Designing a minibinder against NADH-quinone oxidoreductase subunit C

The chemical problem at this site is that much of it is loop, with methionines, prolines and aromatic rings lying among charged side chains and exposed backbone. A binder has to cover the greasy parts without stripping water from polar groups it cannot pair with. The target is NADH-quinone oxidoreductase subunit C from Terriglobia, and the binder is a helical miniprotein of 88 residues. Every statement about binding here is inferred from computed structures, and nothing has been measured.

Target sequence: MLPDNLKDMAVPAAIEAWDSAVVTGGSHEFGETLLFVQPERIVAVCQYLKTQLKFERLSGVTCIDRFPAEPRFEVLYLLHSIARNERLKLKVALGSDAPQVESVTAVWAGADWYEREVFDLFGVKFHNHPNLKRLMMPEDWEGHPLRKDFPVHGHKYSYQND

Starting binder: MKYTAEEIVEIGRELAEIEELREEAERYRKAILKSPKFKERLKNEKERELIIRILQRHFDLGVEVGDEDQARRVALMLLYVVEAAESQ

Predicted complex (target, then binder):
Amino acid sequence: MLPDNLKDMAVPAAIEAWDSAVVTGGSHEFGETLLFVQPERIVAVCQYLKTQLKFERLSGVTCIDRFPAEPRFEVLYLLHSIARNERLKLKVALGSDAPQVESVTAVWAGADWYEREVFDLFGVKFHNHPNLKRLMMPEDWEGHPLRKDFPVHGHKYSYQND
Amino acid sequence: MKYTAEEIVEIGRELAEIEELREEAERYRKAILKSPKFKERLKNEKERELIIRILQRHFDLGVEVGDEDQARRVALMLLYVVEAAESQ
């Protein structure tokens, strides 16, 4: 449901009119809009934003780990429209158990490495990614180093360091 | 892109001296310094530059989105990545 303060803004209103089930929350601060999006709708809304609202550029993808809160992971997409002179942030919230979401590489080929970085560092899987492999850590590295409980989850050494 | 790798390393160094962060810093130090494959990868200049650039990007993004915990963890990782590379 779109917050009242966003209902008069062109991009949030267009998304709501296009599909009222997509946006679950949001804010607008310092000239930038943030929208929470249902994870199942991420590819569809990205396609809509790129093709209908001229958000031709994905400038970044990262993840926020809310441990110990649930849903634990927030994947953040940073979008830019040069034509509209407008930036937009999208967030999807994912639970701690097998966090995954559809890859947006079908929308922007440039998402390829951004999603690999998030997979590597946070352990979020991107379904239908063409080559979802670690970029930074070795393939045999256990764990995801930017998780808040790294390396304690599943590692016996966490109890033995003191 | 707001911070150089050198600036982020210095931030990591300052953070590692804070008592409340000592355990977290030690976890990153041990994980990085105790991985022979990771240390071997850091000997290659191009691989090292890639790793530093990835960390730098996620530090900048953590700052941009107001995630102080992410920025801190990245700074600590980069500190020990650089120390591991220099110890070889």

Each candidate makes one substitution in the working design, meaning the best binder so far, and is compared with it.

The first candidate is K37V, which the prediction classifies as affinity-reducing. Lys37, in the binder's third helix, lies against target Pro138 and Asp140 and forms a salt bridge with the aspartate. Valine keeps only the proline contact. The lost charge pair could be responsible, but so could valine's branched shape, which sits poorly in helices, and this candidate alone cannot separate the two.

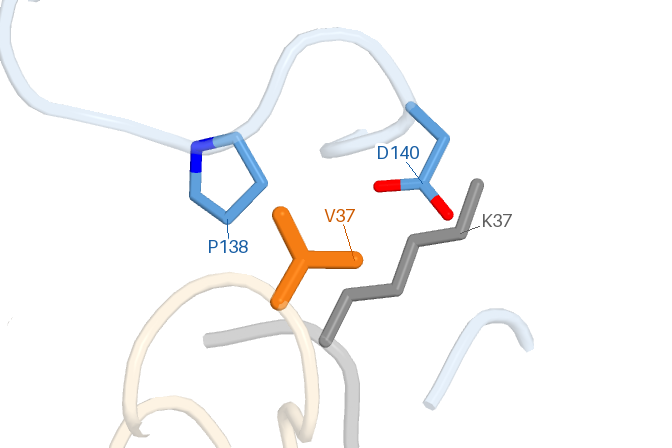
K37V beside target Pro138 and Asp140, with the old side chain in gray, the new one in orange and target residues in blue. Each close-up shows one of several predicted models, with close polar atoms joined by dashes; the text goes by what most predictions agree on, which may be fewer bonds.

In the computational screen, K37A is predicted to leave binding about unchanged. Alanine also gives up target Asp140 and touches only Pro138, so the salt bridge looks dispensable and valine's shape becomes the likelier culprit. Lys37 stays, since a tie does not replace the working design.

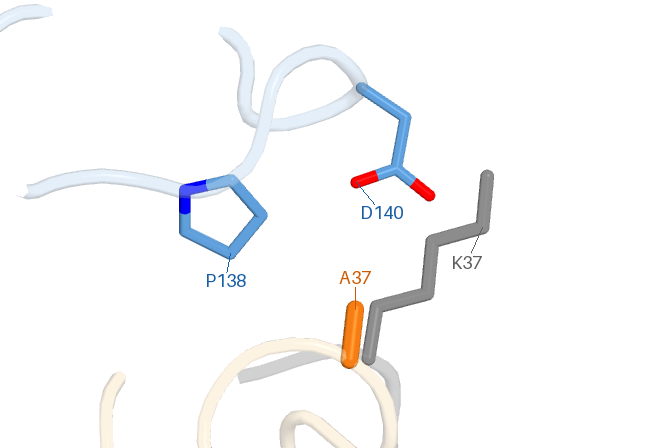
K37A with target Pro138 and Asp140.

The D69L variant is predicted to bind much less avidly than the working design. Asp69, in the binder's fifth helix, pairs with target Lys148. Leucine still touches that lysine but cannot balance its charge. Nearby, binder Arg73 trades its backbone hydrogen bond to target Leu146 for bonds to Arg147 and Phe150, while binder Arg57 leaves target Tyr114. This salt bridge seems to matter far more than the one at position 37.

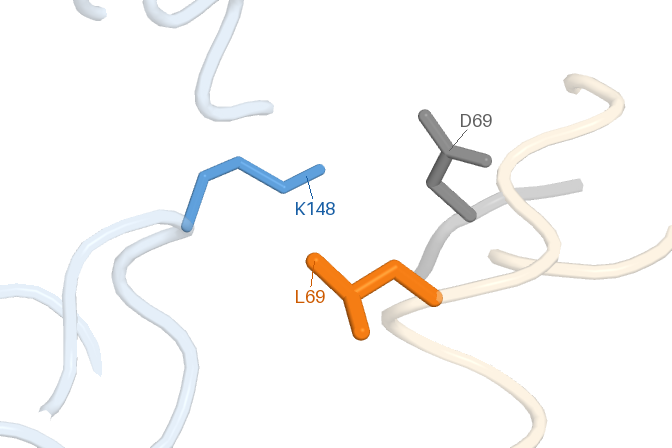
D69L with target Lys148.

With R73F, predicted affinity is diminished. One turn along the same helix, binder Arg73 donates a hydrogen bond to the backbone of target Leu146 and rests against Leu146 and Lys148. Phenylalanine retains only the nonpolar contact with Leu146, and binder Arg57 again loses target Tyr114. The exposed carbonyls of this loop probably need a donor, which a phenyl ring cannot supply.

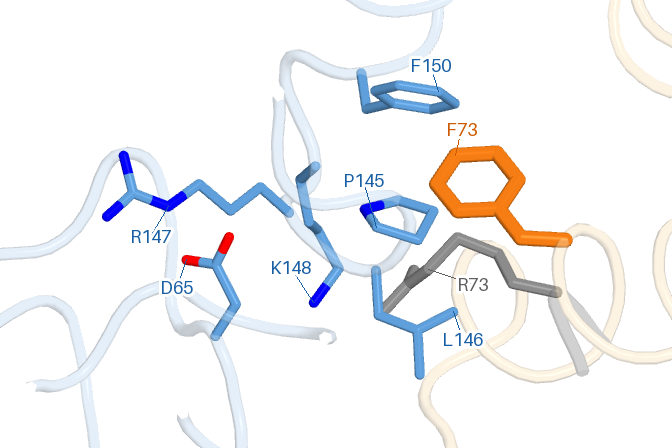
R73F along the target loop from Pro145 to Phe150.

Next comes Q70E, classified by the prediction as affinity-neutral. Gln70, also in the binder's fifth helix, only grazes target Thr62, Cys63 and Phe122. Glutamate hydrogen-bonds to Thr62 and settles against Phe122. The cost of partly burying a charge may cancel that gain, and Gln70 remains.

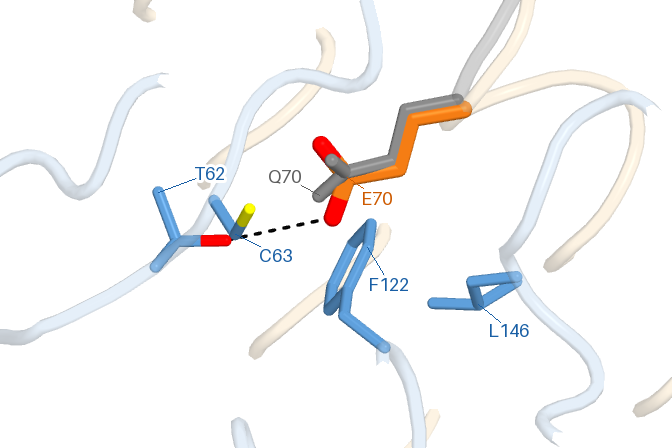
Q70E near target Thr62, Cys63 and Phe122.

The screen predicts that R41K strengthens binding. Arg41, in the binder's third helix, hydrogen-bonds to the backbone of target Leu135 and Met136, whereas lysine makes only glancing contact with the stretch from Leu135 to Pro138. These contacts do not explain the improvement, though a slimmer side chain may be easier to accommodate against the loop. R41K enters the working design.

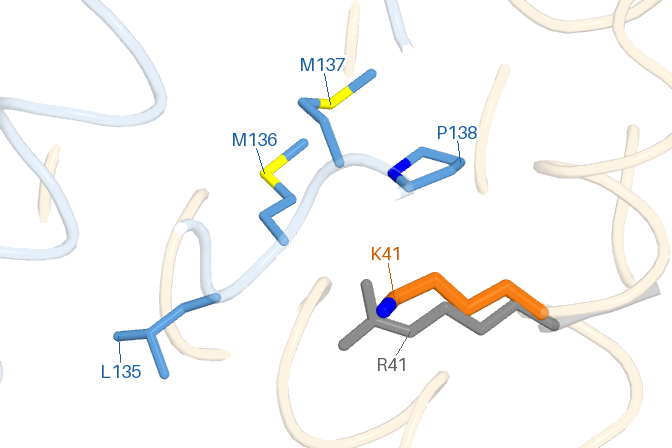
R41K beside target Leu135, Met136, Met137 and Pro138.

The Y28W variant is expected to bind more avidly than the working design. Tyr28, in the binder's second helix, lies on target Pro145 and Phe150 and hydrogen-bonds to the proline's backbone. Tryptophan gives up that bond, keeps both ring contacts and extends to target Val152.

The binder also shifts its pose. Its Leu50 reaches target Leu135, and its His58 reaches Phe122 and Leu146, while binder Ala31, Ser35 and Lys37 lose target Phe150, Trp141 and Pro138, respectively. Broader hydrophobic coverage and the new seating plausibly both contribute. Y28W is carried forward alongside R41K.

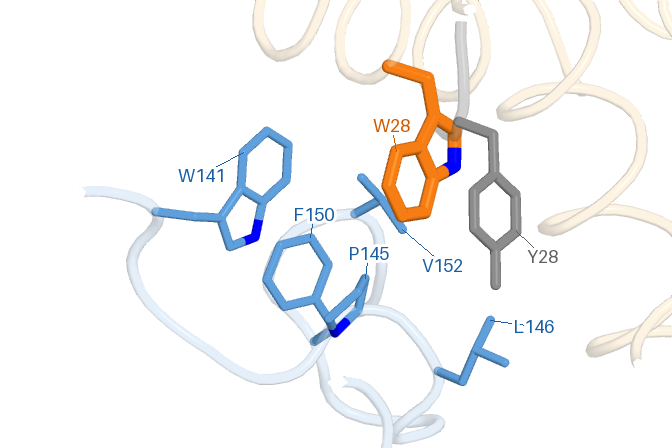
Y28W with target Pro145, Phe150 and Val152.

For Q70L, computed affinity falls below that of the working design. Binder Gln70 now just brushes target Phe122 and Lys148. Leucine presses against Phe122, but binder His58 loses target Leu121 and Phe122, and binder Leu50 loses Leu135. New contacts from binder Ser35 and Lys37 do not make up the difference. Since glutamate is tolerated in the earlier background, the position seems to prefer a polar group, and leucine may be competing with His58 for the same surface.

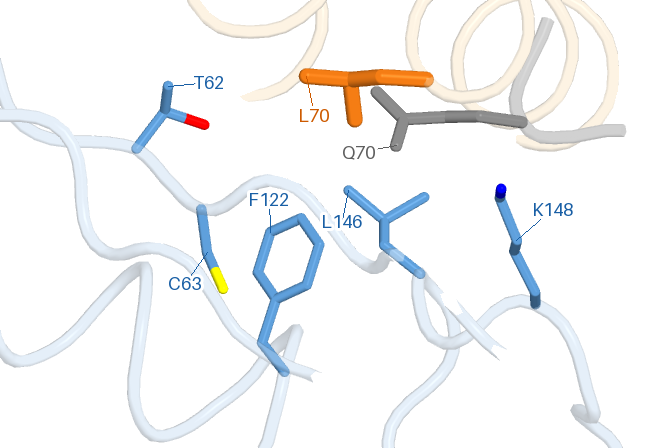
Q70L near target Phe122, Leu146 and Lys148.

The predicted classification for F38M is affinity-neutral. Phe38, in the binder's third helix, nestles among target Met137, Pro138 and Trp141. Methionine holds Met137 and Pro138 but lets go of the tryptophan, while binder Lys37 regains Pro138. A flexible hydrophobic chain apparently serves about as well as the ring. Phe38 is kept.

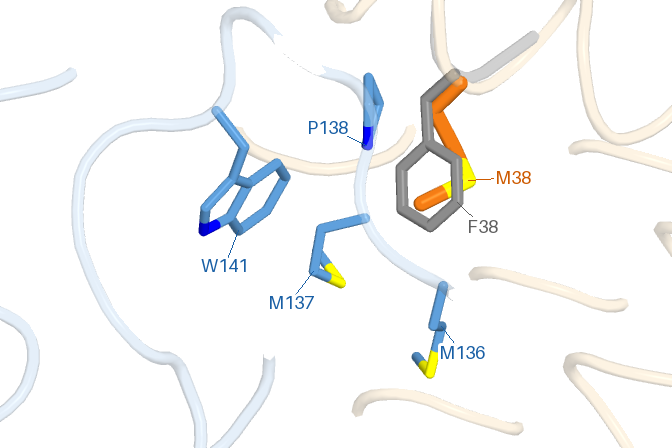
F38M with target Met137, Pro138 and Trp141.

According to the screen's prediction, K37G leaves binding much as it is. In the current pose, binder Lys37 forms its salt bridge with target Glu139 and leans on Asp140. Glycine loses those side-chain contacts but hydrogen-bonds to Asp140 through its backbone, and binder Ile32 and Ile54 pick up target Trp141 and Leu135. As with alanine, a very small residue appears acceptable. The working design is unchanged.

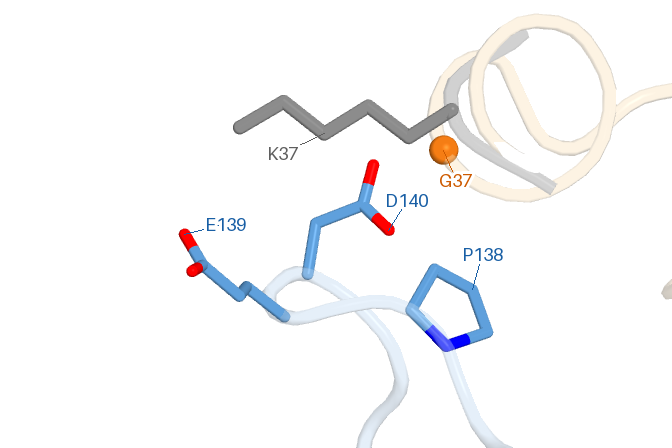
K37G beside target Pro138, Glu139 and Asp140.

The I51V variant is predicted to bind about as well as the working design. Ile51, in the binder's fourth helix, touches target Met136, and valine still does so with one carbon fewer. Binder Asp69 also draws closer to target Lys148. The extra carbon seems to add little, and the substitution is not adopted.

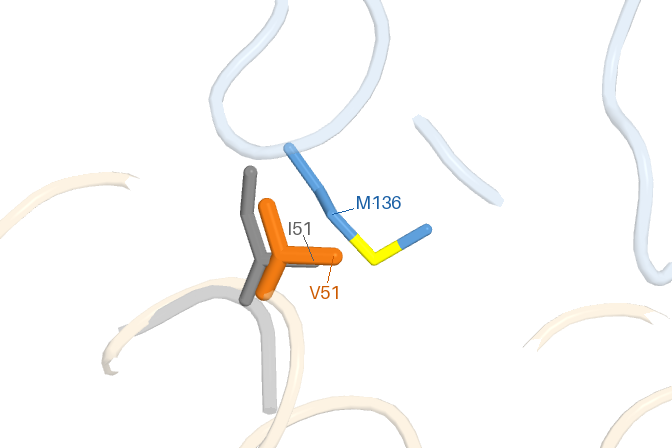
I51V with target Met136.

Modelled affinity is diminished with L55N. Binder Leu55 sits one turn further along and meets the same target Met136. Asparagine maintains the contact, but it sets a polar amide against a greasy side chain and is a poorer helix former, either of which could explain the loss. Elsewhere, binder Arg57, Asp69 and Gln70 gain contacts, while Arg73 loses its packing with target Lys148.

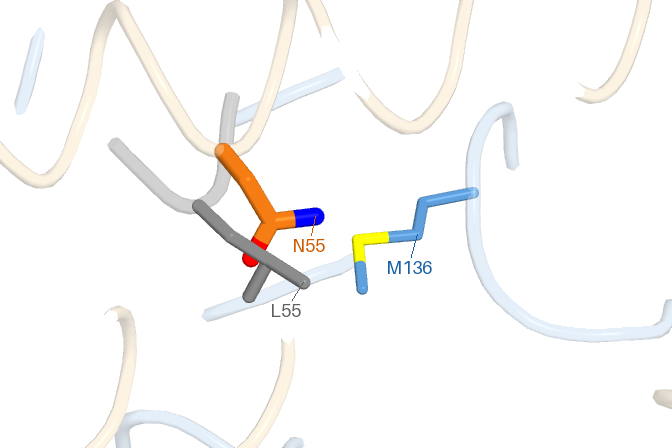
L55N with target Met136.

V65F comes out of the prediction as affinity-neutral. Val65, toward the end of the binder's fourth helix, scarcely reaches target Ile64. Phenylalanine spreads across target Thr62, Ile64 and Leu76, and several other binder residues gain contacts, yet binder His58 loses target Phe122. The added surface may be offset by that loss, a reminder that more contact need not mean a better design. Val65 stays.

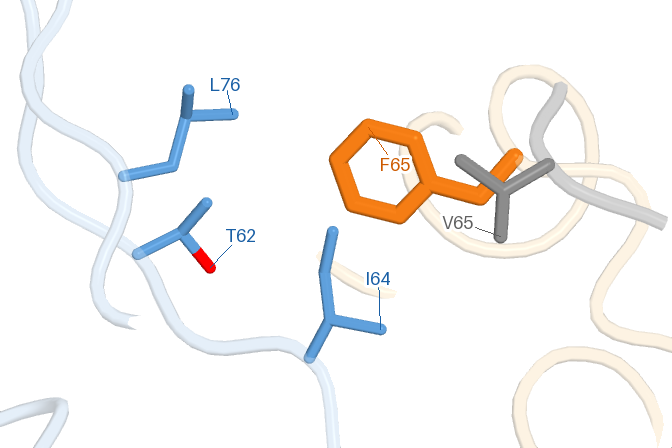
V65F with target Thr62, Ile64 and Leu76.

In the screen, K37H is predicted to weaken binding. Histidine abandons the lysine's contacts with target Glu139 and Asp140 and touches Pro138 instead. Because alanine and glycine manage without a salt bridge, charge alone is an unlikely explanation. Taken with valine, the result suggests that bulk near the backbone is awkward here, while tiny or slender side chains fit.

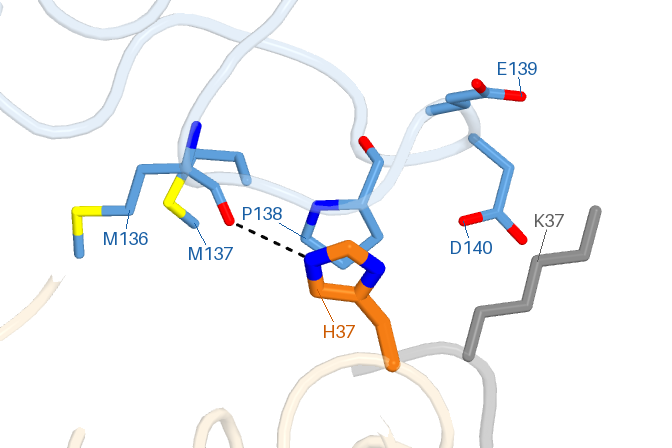
K37H along the target loop from Met136 to Asp140.

The E26K variant is expected to bind about as avidly as the working design. Position 26 is in the binder's second helix, and neither glutamate nor lysine makes a lasting contact with the target. That is consistent with an exposed position indifferent to charge reversal. Glu26 is retained.

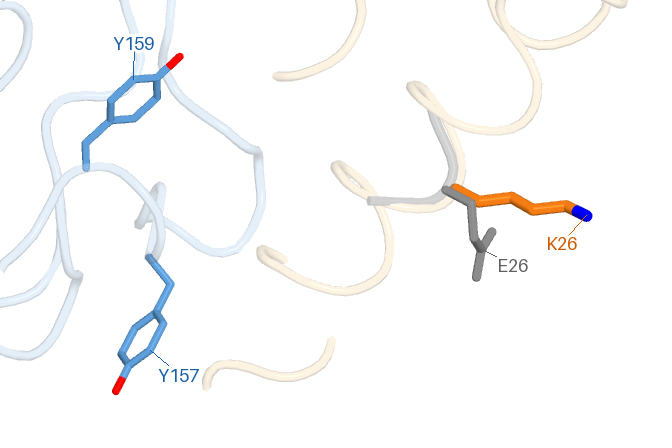
E26K with target Tyr157 and Tyr159.

With R22S, predicted affinity is sharply diminished. Binder Arg22, also in the second helix, has no persistent contact with the target, and neither does serine. Binder Phe38 loses target Trp141, while binder Lys37, His58 and Asp69 gain contacts, changes that hardly account for so large a drop. Arginine may support the binder's own fold, and serine is less favorable in a helix, but that is conjecture. Arg22 stays.

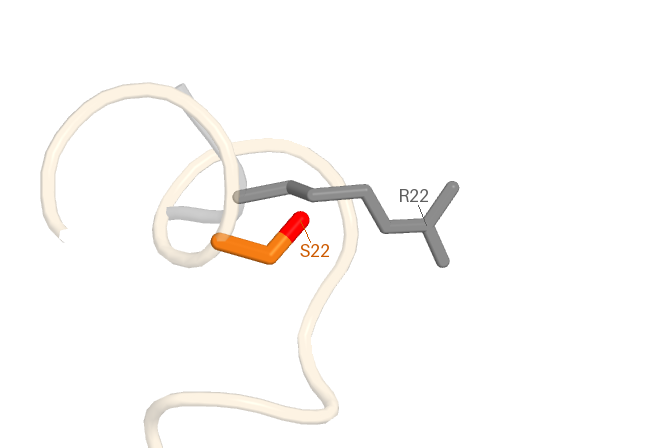
R22S, with the old binder laid onto the new pose and no target residue close enough to be drawn.

The best design overall carries Y28W and R41K. It is predicted to bind better than the starting binder, and its interface is modelled with confidence. In that model, Lys41 hydrogen-bonds to the backbone of target Leu135 and rests on Pro138.

Final binder: MKYTAEEIVEIGRELAEIEELREEAERWRKAILKSPKFKEKLKNEKERELIIRILQRHFDLGVEVGDEDQARRVALMLLYVVEAAESQ

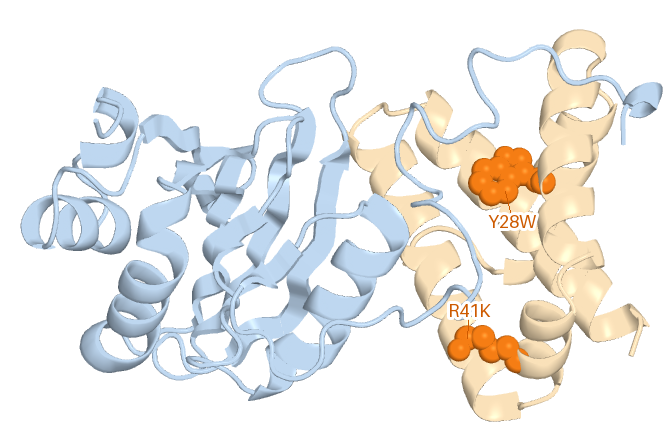
The whole final complex, with the target in pale blue, the binder in pale orange and the side chains that differ from the start as orange spheres.

For this target, the predictions favor hydrophobic coverage of the loops, with polar partners at particular points. On the binder, that means tryptophan at 28 over target Pro145, Phe150 and Val152, phenylalanine or methionine at 38 against Met137 and Pro138, and aliphatic residues at 51 and 55 around Met136. They favor an acidic residue at binder position 69 for target Lys148, arginine at 73 for the neighboring backbone, and lysine over arginine at 41. Binder Arg57 and His58 both engage target Glu117 in the final model, although neither is tested by substitution.

The predictions argue against replacing binder residues 69, 70 or 73 with hydrophobic side chains, putting a polar amide at 55, or placing valine or histidine at 37, where lysine, alanine and glycine all serve. Extra bulk at 65 brings no computed benefit. They also favor leaving binder Arg22 alone, even though it makes no lasting contact with the target.